The binder, a nanobody, covers a patch of strands and adjoining loops on a YokE-like PH domain-containing protein from Macrococcus. The patch mixes aromatic rings, methionines and other nonpolar side chains with a few charged ones.

Target sequence: MNKFRQITASELFPTEQLGPEIYGTVHFQVGETSEFSGAYITTNERLFMNVDMGEKVYERVVGYNEMNDASLTDDGVLLDFHMGGIPMTNITKGDAEEFVDFVNHQIEKVKERQNKV

Starting nanobody: EVQLVESGGGVVQPGGSLRLSCAASGFTSDWLVNYWYRQAAGIERELIATILDGGPTYYVDSVKGRFTISRDNSENTMYLQMNSLRAEDTGLYYCARNYLLNPNEIYWGQGTLVTVSS

Computed backbone of the complex, before any changes:
């Protein structure tokens, strides 16, 4: 059922805490394939993106400063990064609204810190 | 500023091997998807191999087990090792790259010619 590794306490910064996670179908084009099973796991510091690409799980760690926003869509969520957006559909685990609210809150916190400088 | 330059093409006998290289420059992120395409005369360009940053790879059935896509640790250069070459592998080979998060903007090299002749 869960193909994706779990984030362990030893991987987290001292004050870092796990947040919401969602599982679903991630959409981007890699070769002939455009749909992948994926898991997004948040913390108060960063977003862990995991995408099952067959031979390996593609793992990417993203800072909230790299993101514009997250939003709900009719069938999932859209993560909007500076370089482009990635939809996730068919959420099979997690609460999409809770996830989006959490991510946007973290993005706003990062923007507020940068603006105070 | 973005540049992809293929090399290593040439003439080889059936059953032989070649290694193609693709030198890359000007990319500003390591969110990359790397490709090899080939084009035979009179045919549309065919995707044959893909490698992501982090190592997942994909191959079309006609090259599985014979071709290996790889990249160096810096991601400045990627390779296509071609073994057990057949006459049908003759064509112009292109490396290509896109940012994972911007899949509609593909960057192309100029191509390197591979000829497999008996």
């Amino acid at each position: 059922m869960n193909k994706f590794r779990q984030i362990t306490a030893s991987e987290l910064f001292p004050t870092e805490q796990l947040g919401p996670e969602i599982y679903g179908t991630v959409h981007f084009q890699v070769g002939e394939t455009s749909e992948f099973s994926g898991a997004y796991i948040t913390t108060n510091e960063r977003l862990f993106m995991n995408v099952d690409m067959g031979e390996k799980v593609y793992e990417r760690v993203v800072g909230y400063n790299e993101m514009n926003d997250a939003s709900l869509t009719d069938d999932g969520v859209l993560l909007d990064f500076h370089m482009g957006g990635i939809p996730m559909t068919n959420i099979t685990k997690g609460d999409a609204e809770e996830f989006v609210d959490f991510v946007n809150h973290q993005i706003e916190k990062v923007k507020e810190r940068q603006n105070k400088v | 500023e973005v540049q992809l330059v293929e090399s290593g093409g040439g003439v080889v006998q059936p059953g032989g091997s070649l290694r193609l290289s693709c030198a890359a420059s000007g990319f500003t992120s390591d969110w990359l998807v790397n490709y090899w395409y080939r084009q035979a005369a009179g045919i549309e360009r065919e995707l044959i191999a893909t490698i992501l940053d982090g190592g997942p790879t994909y191959y079309v059935d006609s090259v599985k087990g014979r071709f290996t896509i790889s990249r160096d640790n810096s991601e400045n250069t990627m390779y296509l090792q071609m073994n057990s070459l057949r006459a049908e592998d003759t064509g112009l080979y292109y490396c290509a790259r896109n940012y994972l998060l911007n899949p509609n903007e593909i960057y192309w090299g100029q191509g390197t010619l591979v000829t497999v002749s008996s």

Residues are numbered sequentially along each chain, not by an antibody scheme. Every structure and every change in binding described here is computed, not measured. Each variant is built on and compared with the reference, the best design up to that point.

## Lysine at 100

Could you tell me whether the Leu100Lys variant loses or gains affinity? It is predicted to lose a great deal. In the starting design, Leu100 of CDR3 rests against the target's Phe28 and Tyr58. With lysine there, the nanobody cannot be placed reliably on the target, probably because a charge is costly to bury in this nonpolar spot. Leucine stays.

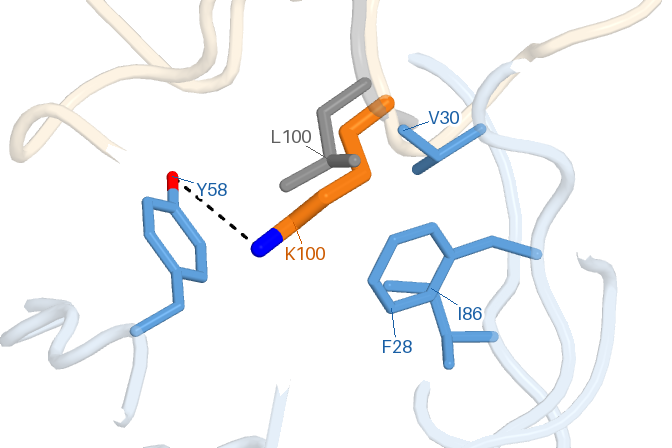
Leu100Lys, with the old side chain in gray, the new one in orange, and the target's Phe28, Val30, Tyr58 and Ile86 in blue. The close-ups each come from a single predicted structure, whose polar contacts are dashed; only those that persist from model to model count as bonds in the text.

## Isoleucine at 35

Should I expect Tyr35Ile to leave binding intact, or change it? Expect it to stay about the same. Tyr35 in CDR1 only grazes the target's Gln29, Val30 and Gly31, and isoleucine makes no lasting contact. Elsewhere, the binder's Asp53 gains a hydrogen bond and packing with the target's Tyr58, while the binder's own Tyr58 loses contact with target Val30 and its hydrogen bond to target Met53. These shifts may cancel, and the edit is not kept.

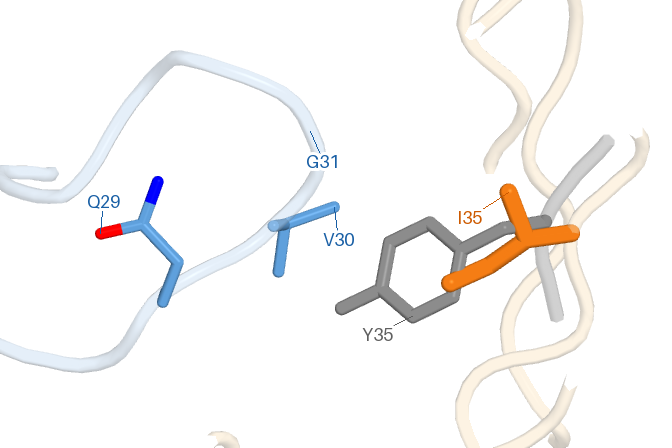
Tyr35Ile beside the target's Gln29, Val30 and Gly31.

## Serine at 99

Would Tyr99Ser help or hurt the interaction? It is predicted to help. Tyr99 in CDR3 lies against the target's Met83, whereas serine has no steady partner. The binder's Trp31, however, now reaches the target's Ile86, so the smaller residue may let neighboring loops settle differently. This variant becomes the reference.

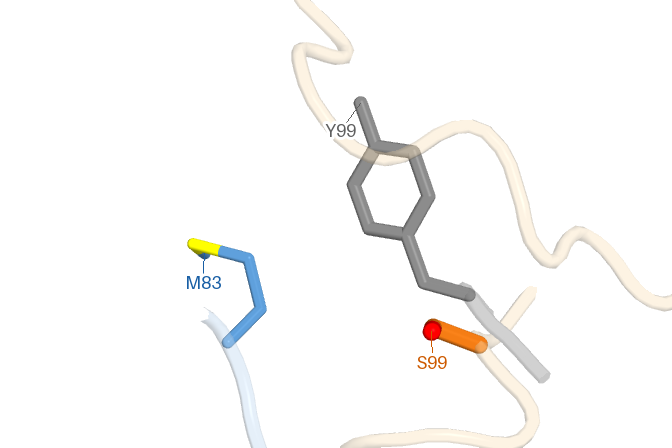
Tyr99Ser beside the target's Met83.

## Aspartate at 58

Is Tyr58Asp good or bad for binding? Neither, as modelled. The binder's Tyr58, in CDR2, touches the target's Val30 and Met53 and hydrogen-bonds to the Met53 backbone. Aspartate keeps none of this, which suggests that these tyrosine contacts bring little net benefit. The reference is unchanged.

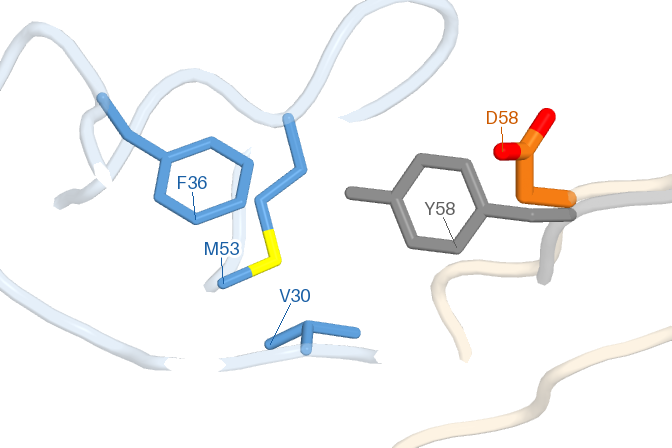
Tyr58Asp near the target's Val30, Phe36 and Met53.

## Positions 30, 35 and 52

Does Asp30Ile/Tyr35Phe/Leu52Trp reduce or raise affinity? It sharply reduces predicted affinity, leaving no dependable bound arrangement. In the reference, Asp30 of CDR1 forms a salt bridge with the target's Arg60, Tyr35 hydrogen-bonds to the backbone of target Gly31, and Leu52 of CDR2 nestles among the target's Val30, Met53 and Tyr58. The edits remove a charge, remove a hydroxyl and add bulk all at once, so none can be singled out. All are dropped.

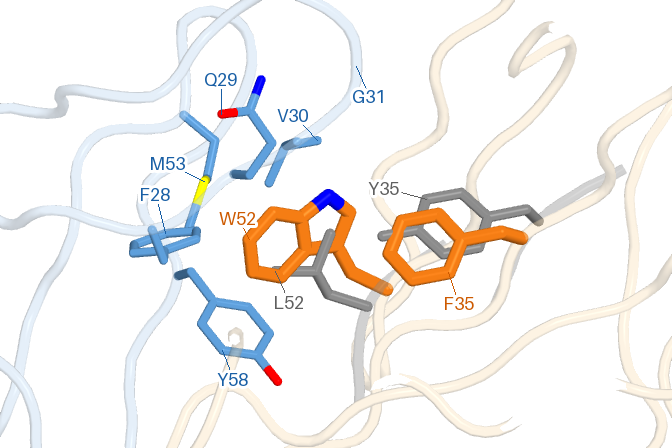
Leu52Trp and Tyr35Phe with the target's Phe28 to Gly31, Met53 and Tyr58.

## Aspartate at 101

Does the Leu101Asp variant lose or gain affinity relative to the reference? It loses heavily in the prediction. Leu101 in CDR3 sits on a nonpolar surface formed by the target's Phe81, Met83, Gly84 and Ile86. With aspartate, no convincing complex emerges, likely because a carboxylate would give up its water there without finding a countercharge. The edit is set aside.

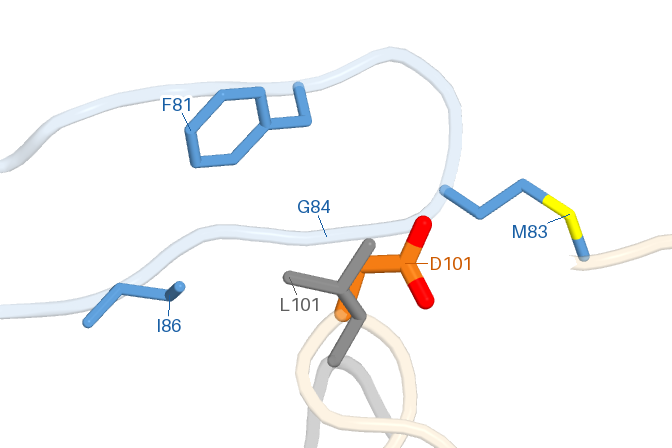
Leu101Asp with the target's Phe81, Met83, Gly84 and Ile86.

## Tryptophan at 35

Should I expect Tyr35Trp to preserve binding, or change it? Expect a change, much for the worse. Tyr35 hydrogen-bonds to the backbone of the target's Gly31, and with tryptophan the nanobody's whole placement becomes uncertain. Since the smaller isoleucine is tolerated in the starting design, excess bulk is a plausible cause. Tyrosine remains.

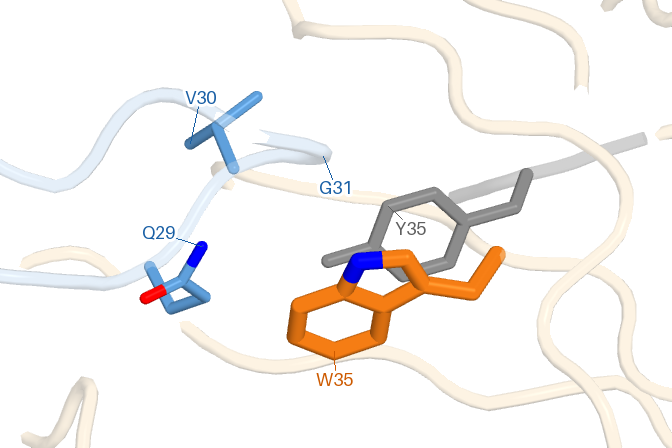
Tyr35Trp next to the target's Gln29, Val30 and Gly31.

## Positions 58, 101 and 104

Would Tyr58Phe/Leu101Phe/Asn104Asp help or hurt? It helps the modelled interaction, and all three edits are carried forward. Phe101 keeps leucine's contacts with the target's Phe81, Met83, Gly84 and Ile86 and adds Gly85, so the ring may cover this surface more fully. The binder's Phe58 retains only its packing against target Met53, and position 104 in CDR3 has no stable contact before or after.

Nearby, the binder's Val33 meets target Val30, its Asp53 and Thr57 gain backbone hydrogen bonds with target Tyr58 and Lys56 respectively, and its Pro56 leaves target Met53. This variant alone cannot divide the credit among the edits.

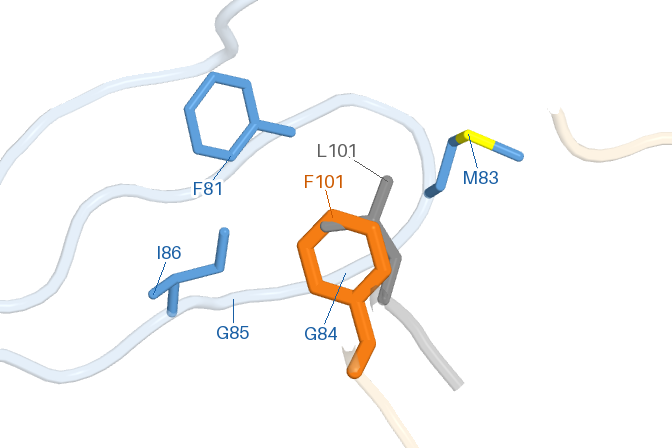
Leu101Phe with the target's Phe81 and Met83 to Ile86.

## Arginine at 35

Good or bad for binding: Tyr35Arg? Very bad, by prediction. Tyr35 now both leans on the target's Gly31 and hydrogen-bonds to its backbone. Arginine bonds to the backbone of target Gln29 instead, and the contacts just gained by the binder's Val33, Asp53 and Thr57 vanish, although some earlier CDR2 packing returns. The long, charged side chain seems to shift how the nanobody sits, and it is not adopted.

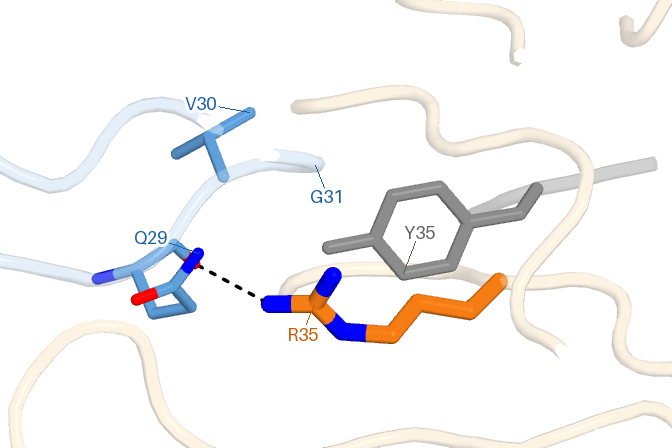
Tyr35Arg alongside the target's Gln29, Val30 and Gly31.

## Glycine at 102

Does Asn102Gly reduce or raise the binder's affinity? It raises the computed affinity, and the variant becomes the reference. Asn102 in CDR3 has no consistent target contact, and glycine merely brushes the target's Gln29. The binder's Pro103 and Asp53 even lose contacts, so the interface does not explain the gain. Glycine's flexible backbone may ease the turn of the loop.

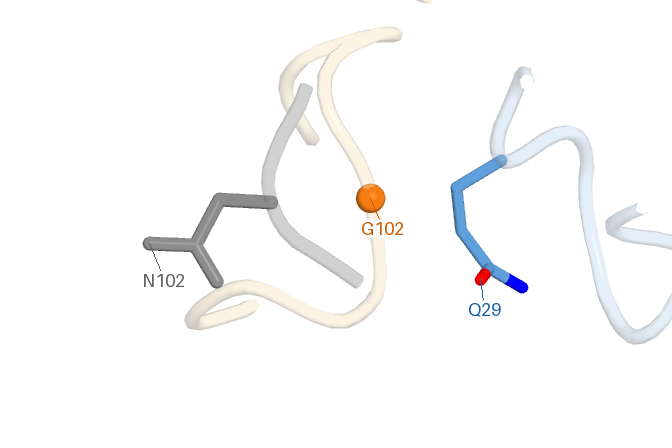
Asn102Gly near the target's Gln29.

## Positions 31, 56 and 100

Could you say whether Trp31Phe/Pro56Tyr/Leu100Tyr loses or gains affinity? The prediction is a large loss. Trp31 in CDR1 spans the target's Met49, Arg60, Val62, Phe81 and Ile86, while phenylalanine reaches only Arg60 and Phe81. In CDR2, Tyr56 stays on target Tyr58 but trades proline's contact with target Lys56 for a hydrogen bond to the backbone of target Glu59. The binder's Tyr100 keeps leucine's partners. Reduced coverage at 31 is a likely contributor, though it is not isolated here. The reference stands.

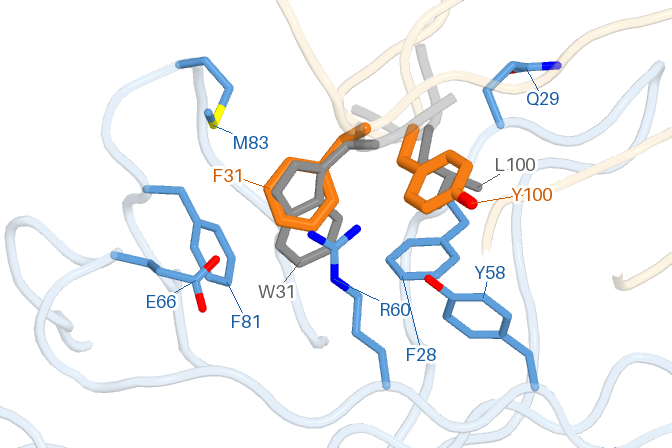
Trp31Phe and Leu100Tyr amid target residues including Phe28, Tyr58, Arg60 and Phe81.

## Positions 98, 99 and 102

Should I expect Asn98Gln/Ser99Tyr/Gly102Asn to leave binding intact, or change it? It leaves predicted binding roughly intact. In CDR3, Asn98 hydrogen-bonds to the backbone of the target's Gln29, whereas glutamine simply lies against that residue. Position 99 skims Gln29 either way, and Asn102 loses glycine's faint touch. The binder's Trp31 and Pro103 gain packing, while its Asp30 loses a backbone hydrogen bond. Opposing effects may be hidden in the total, and none of the edits is kept from this variant.

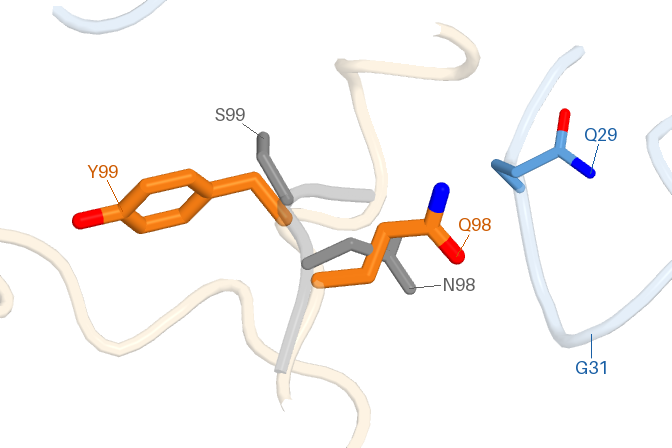
Asn98Gln and Ser99Tyr with the target's Gln29 and Gly31.

## Tyrosine at 58

Would Phe58Tyr help or hurt the interaction with the target? It is predicted to hurt. Both rings rest on the target's Met53, and tyrosine adds a hydrogen bond to that residue's backbone. The bond may not repay the cost of stripping water from the hydroxyl, which would also fit the earlier tie between tyrosine and aspartate. Phe58 stays, now supported by a single-edit comparison.

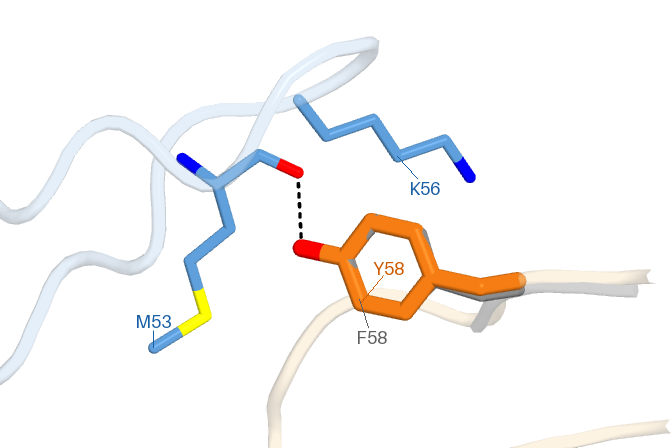
Phe58Tyr beside the target's Met53 and Lys56.

## Tyrosine at 99

Is Ser99Tyr good or bad for binding? Good, as computed, and the edit is carried forward. Serine hardly reaches the target's Gln29, while tyrosine settles against target Met83, which the binder's Trp31 now touches too. This reverses the earlier Tyr99Ser, itself a predicted gain. Binder positions 58, 101, 102 and 104 have changed in between, so the preference at 99 appears to depend on the surrounding sequence.

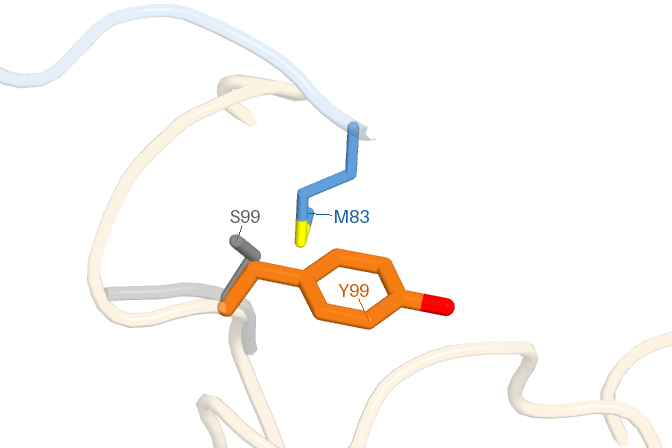
Ser99Tyr next to the target's Met83.

## Phenylalanine at 100

Does Leu100Phe reduce or raise affinity for the target? It greatly reduces the modelled affinity. Phenylalanine still meets the target's Phe28 and Tyr58, but the backbone-to-backbone hydrogen bond with target Gln29 is lost, as is the contact between binder Tyr99 and target Met83. The ring probably displaces the loop, suggesting that this site needs a particular shape as well as a nonpolar side chain. Leucine is retained.

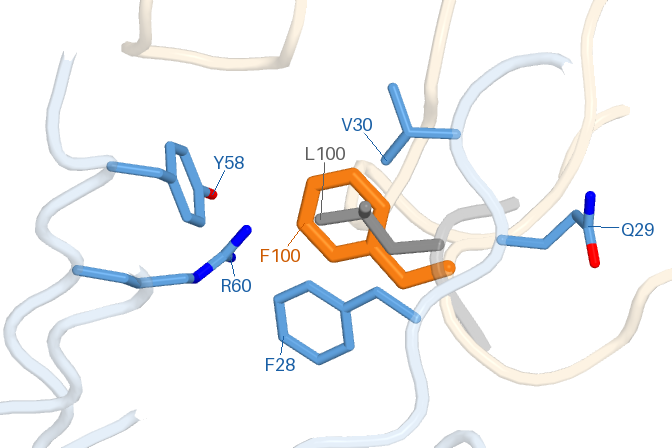
Leu100Phe with the target's Phe28, Gln29, Val30, Tyr58 and Arg60.

## Positions 52, 57 and 100

Does the Leu52Trp/Thr57Gln/Leu100Ile variant lose or gain affinity? It is expected to lose a lot. Trp52 adds the target's Phe28 to leucine's contacts, and position 57 in CDR2 only grazes target Lys56 before and after. Ile100 holds on to target Phe28 but loses target Tyr58 and the backbone bond with Gln29. Branching next to the backbone at 100, crowding at 52, or both could be responsible. The reference is kept.

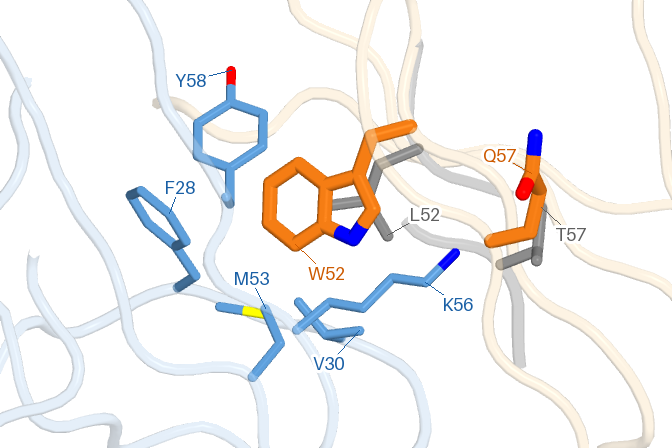
Leu52Trp and Thr57Gln with the target's Phe28, Val30, Met53, Lys56 and Tyr58.

## Positions 30, 98 and 102

Should I expect Asp30Ser/Asn98Arg/Gly102Arg to preserve binding, or change it? Expect it to become far weaker. Ser30 hydrogen-bonds to the target's Arg60 but cannot replace the salt bridge. Arg98 keeps the bond to the backbone of target Gln29, and Arg102, like glycine, scarcely meets target Met83. The binder's Trp31, Val33 and Tyr35 also lose contacts. Removing an acid and adding two positive charges may suit a surface bearing Arg60 poorly, though the effects cannot be separated. None of the edits is kept.

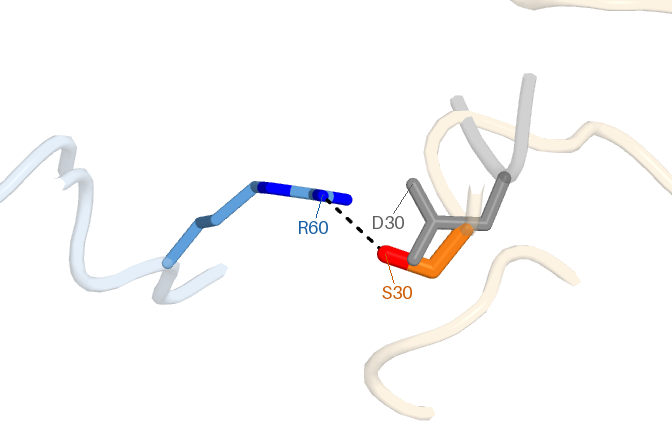
Asp30Ser beside the target's Arg60.

## Leucine at 31

Would Trp31Leu help or hurt the interaction? It is predicted to hurt badly. Tryptophan contacts the target's Met49, Arg60, Val62, Phe81, Met83 and Ile86, and leucine keeps only Arg60. The binder's Leu100 also loses its backbone bond to target Gln29, and its Phe101 exchanges target Met83 for Phe28. Leucine appears too small to span this surface, in line with phenylalanine's shorter reach earlier. Tryptophan stays.

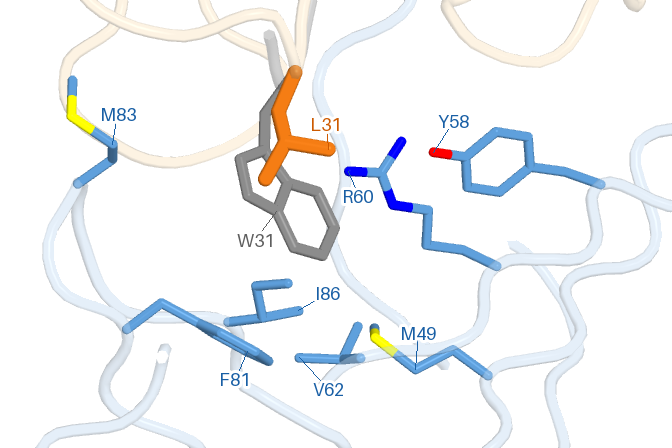
Trp31Leu among target residues including Met49, Arg60, Val62, Phe81, Met83 and Ile86.

## What the predictions favor

The best design overall is the Ser99Tyr variant, which differs from the start by Tyr58Phe/Leu101Phe/Asn102Gly/Asn104Asp. It is predicted to bind far better than the start, with a confidently modelled interface.

Its sequence: EVQLVESGGGVVQPGGSLRLSCAASGFTSDWLVNYWYRQAAGIERELIATILDGGPTFYVDSVKGRFTISRDNSENTMYLQMNSLRAEDTGLYYCARNYLFGPDEIYWGQGTLVTVSS

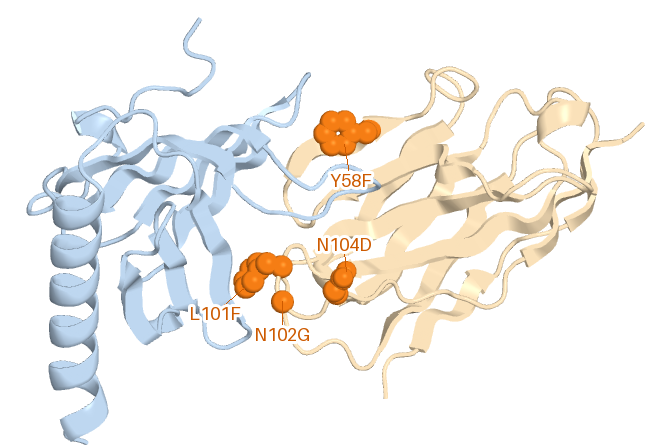
The whole final complex, with the target in pale blue, the binder in pale orange and the side chains that differ from the start as orange spheres.

The predictions favor a closely fitted nonpolar core built on binder positions 31, 100 and 101. That means a broad tryptophan at 31, leucine at 100 against the target's Phe28 and Tyr58 with its backbone bonded to target Gln29, and a hydrophobic residue at 101, here phenylalanine, over the target's Phe81 and Ile86.

Around this core, they favor phenylalanine over tyrosine at binder position 58, glycine at 102 and, in that setting, tyrosine at 99. Keeping the binder's Asp30 opposite target Arg60, and its Leu52 against target Val30 and Met53, looks prudent, although both are changed only alongside other edits. The binder's Asp104 has no demonstrated benefit of its own.

The predictions argue against charges in the core, such as lysine at 100 or aspartate at 101, and against a ring at 100, a smaller residue at 31, and tryptophan or arginine in place of Tyr35.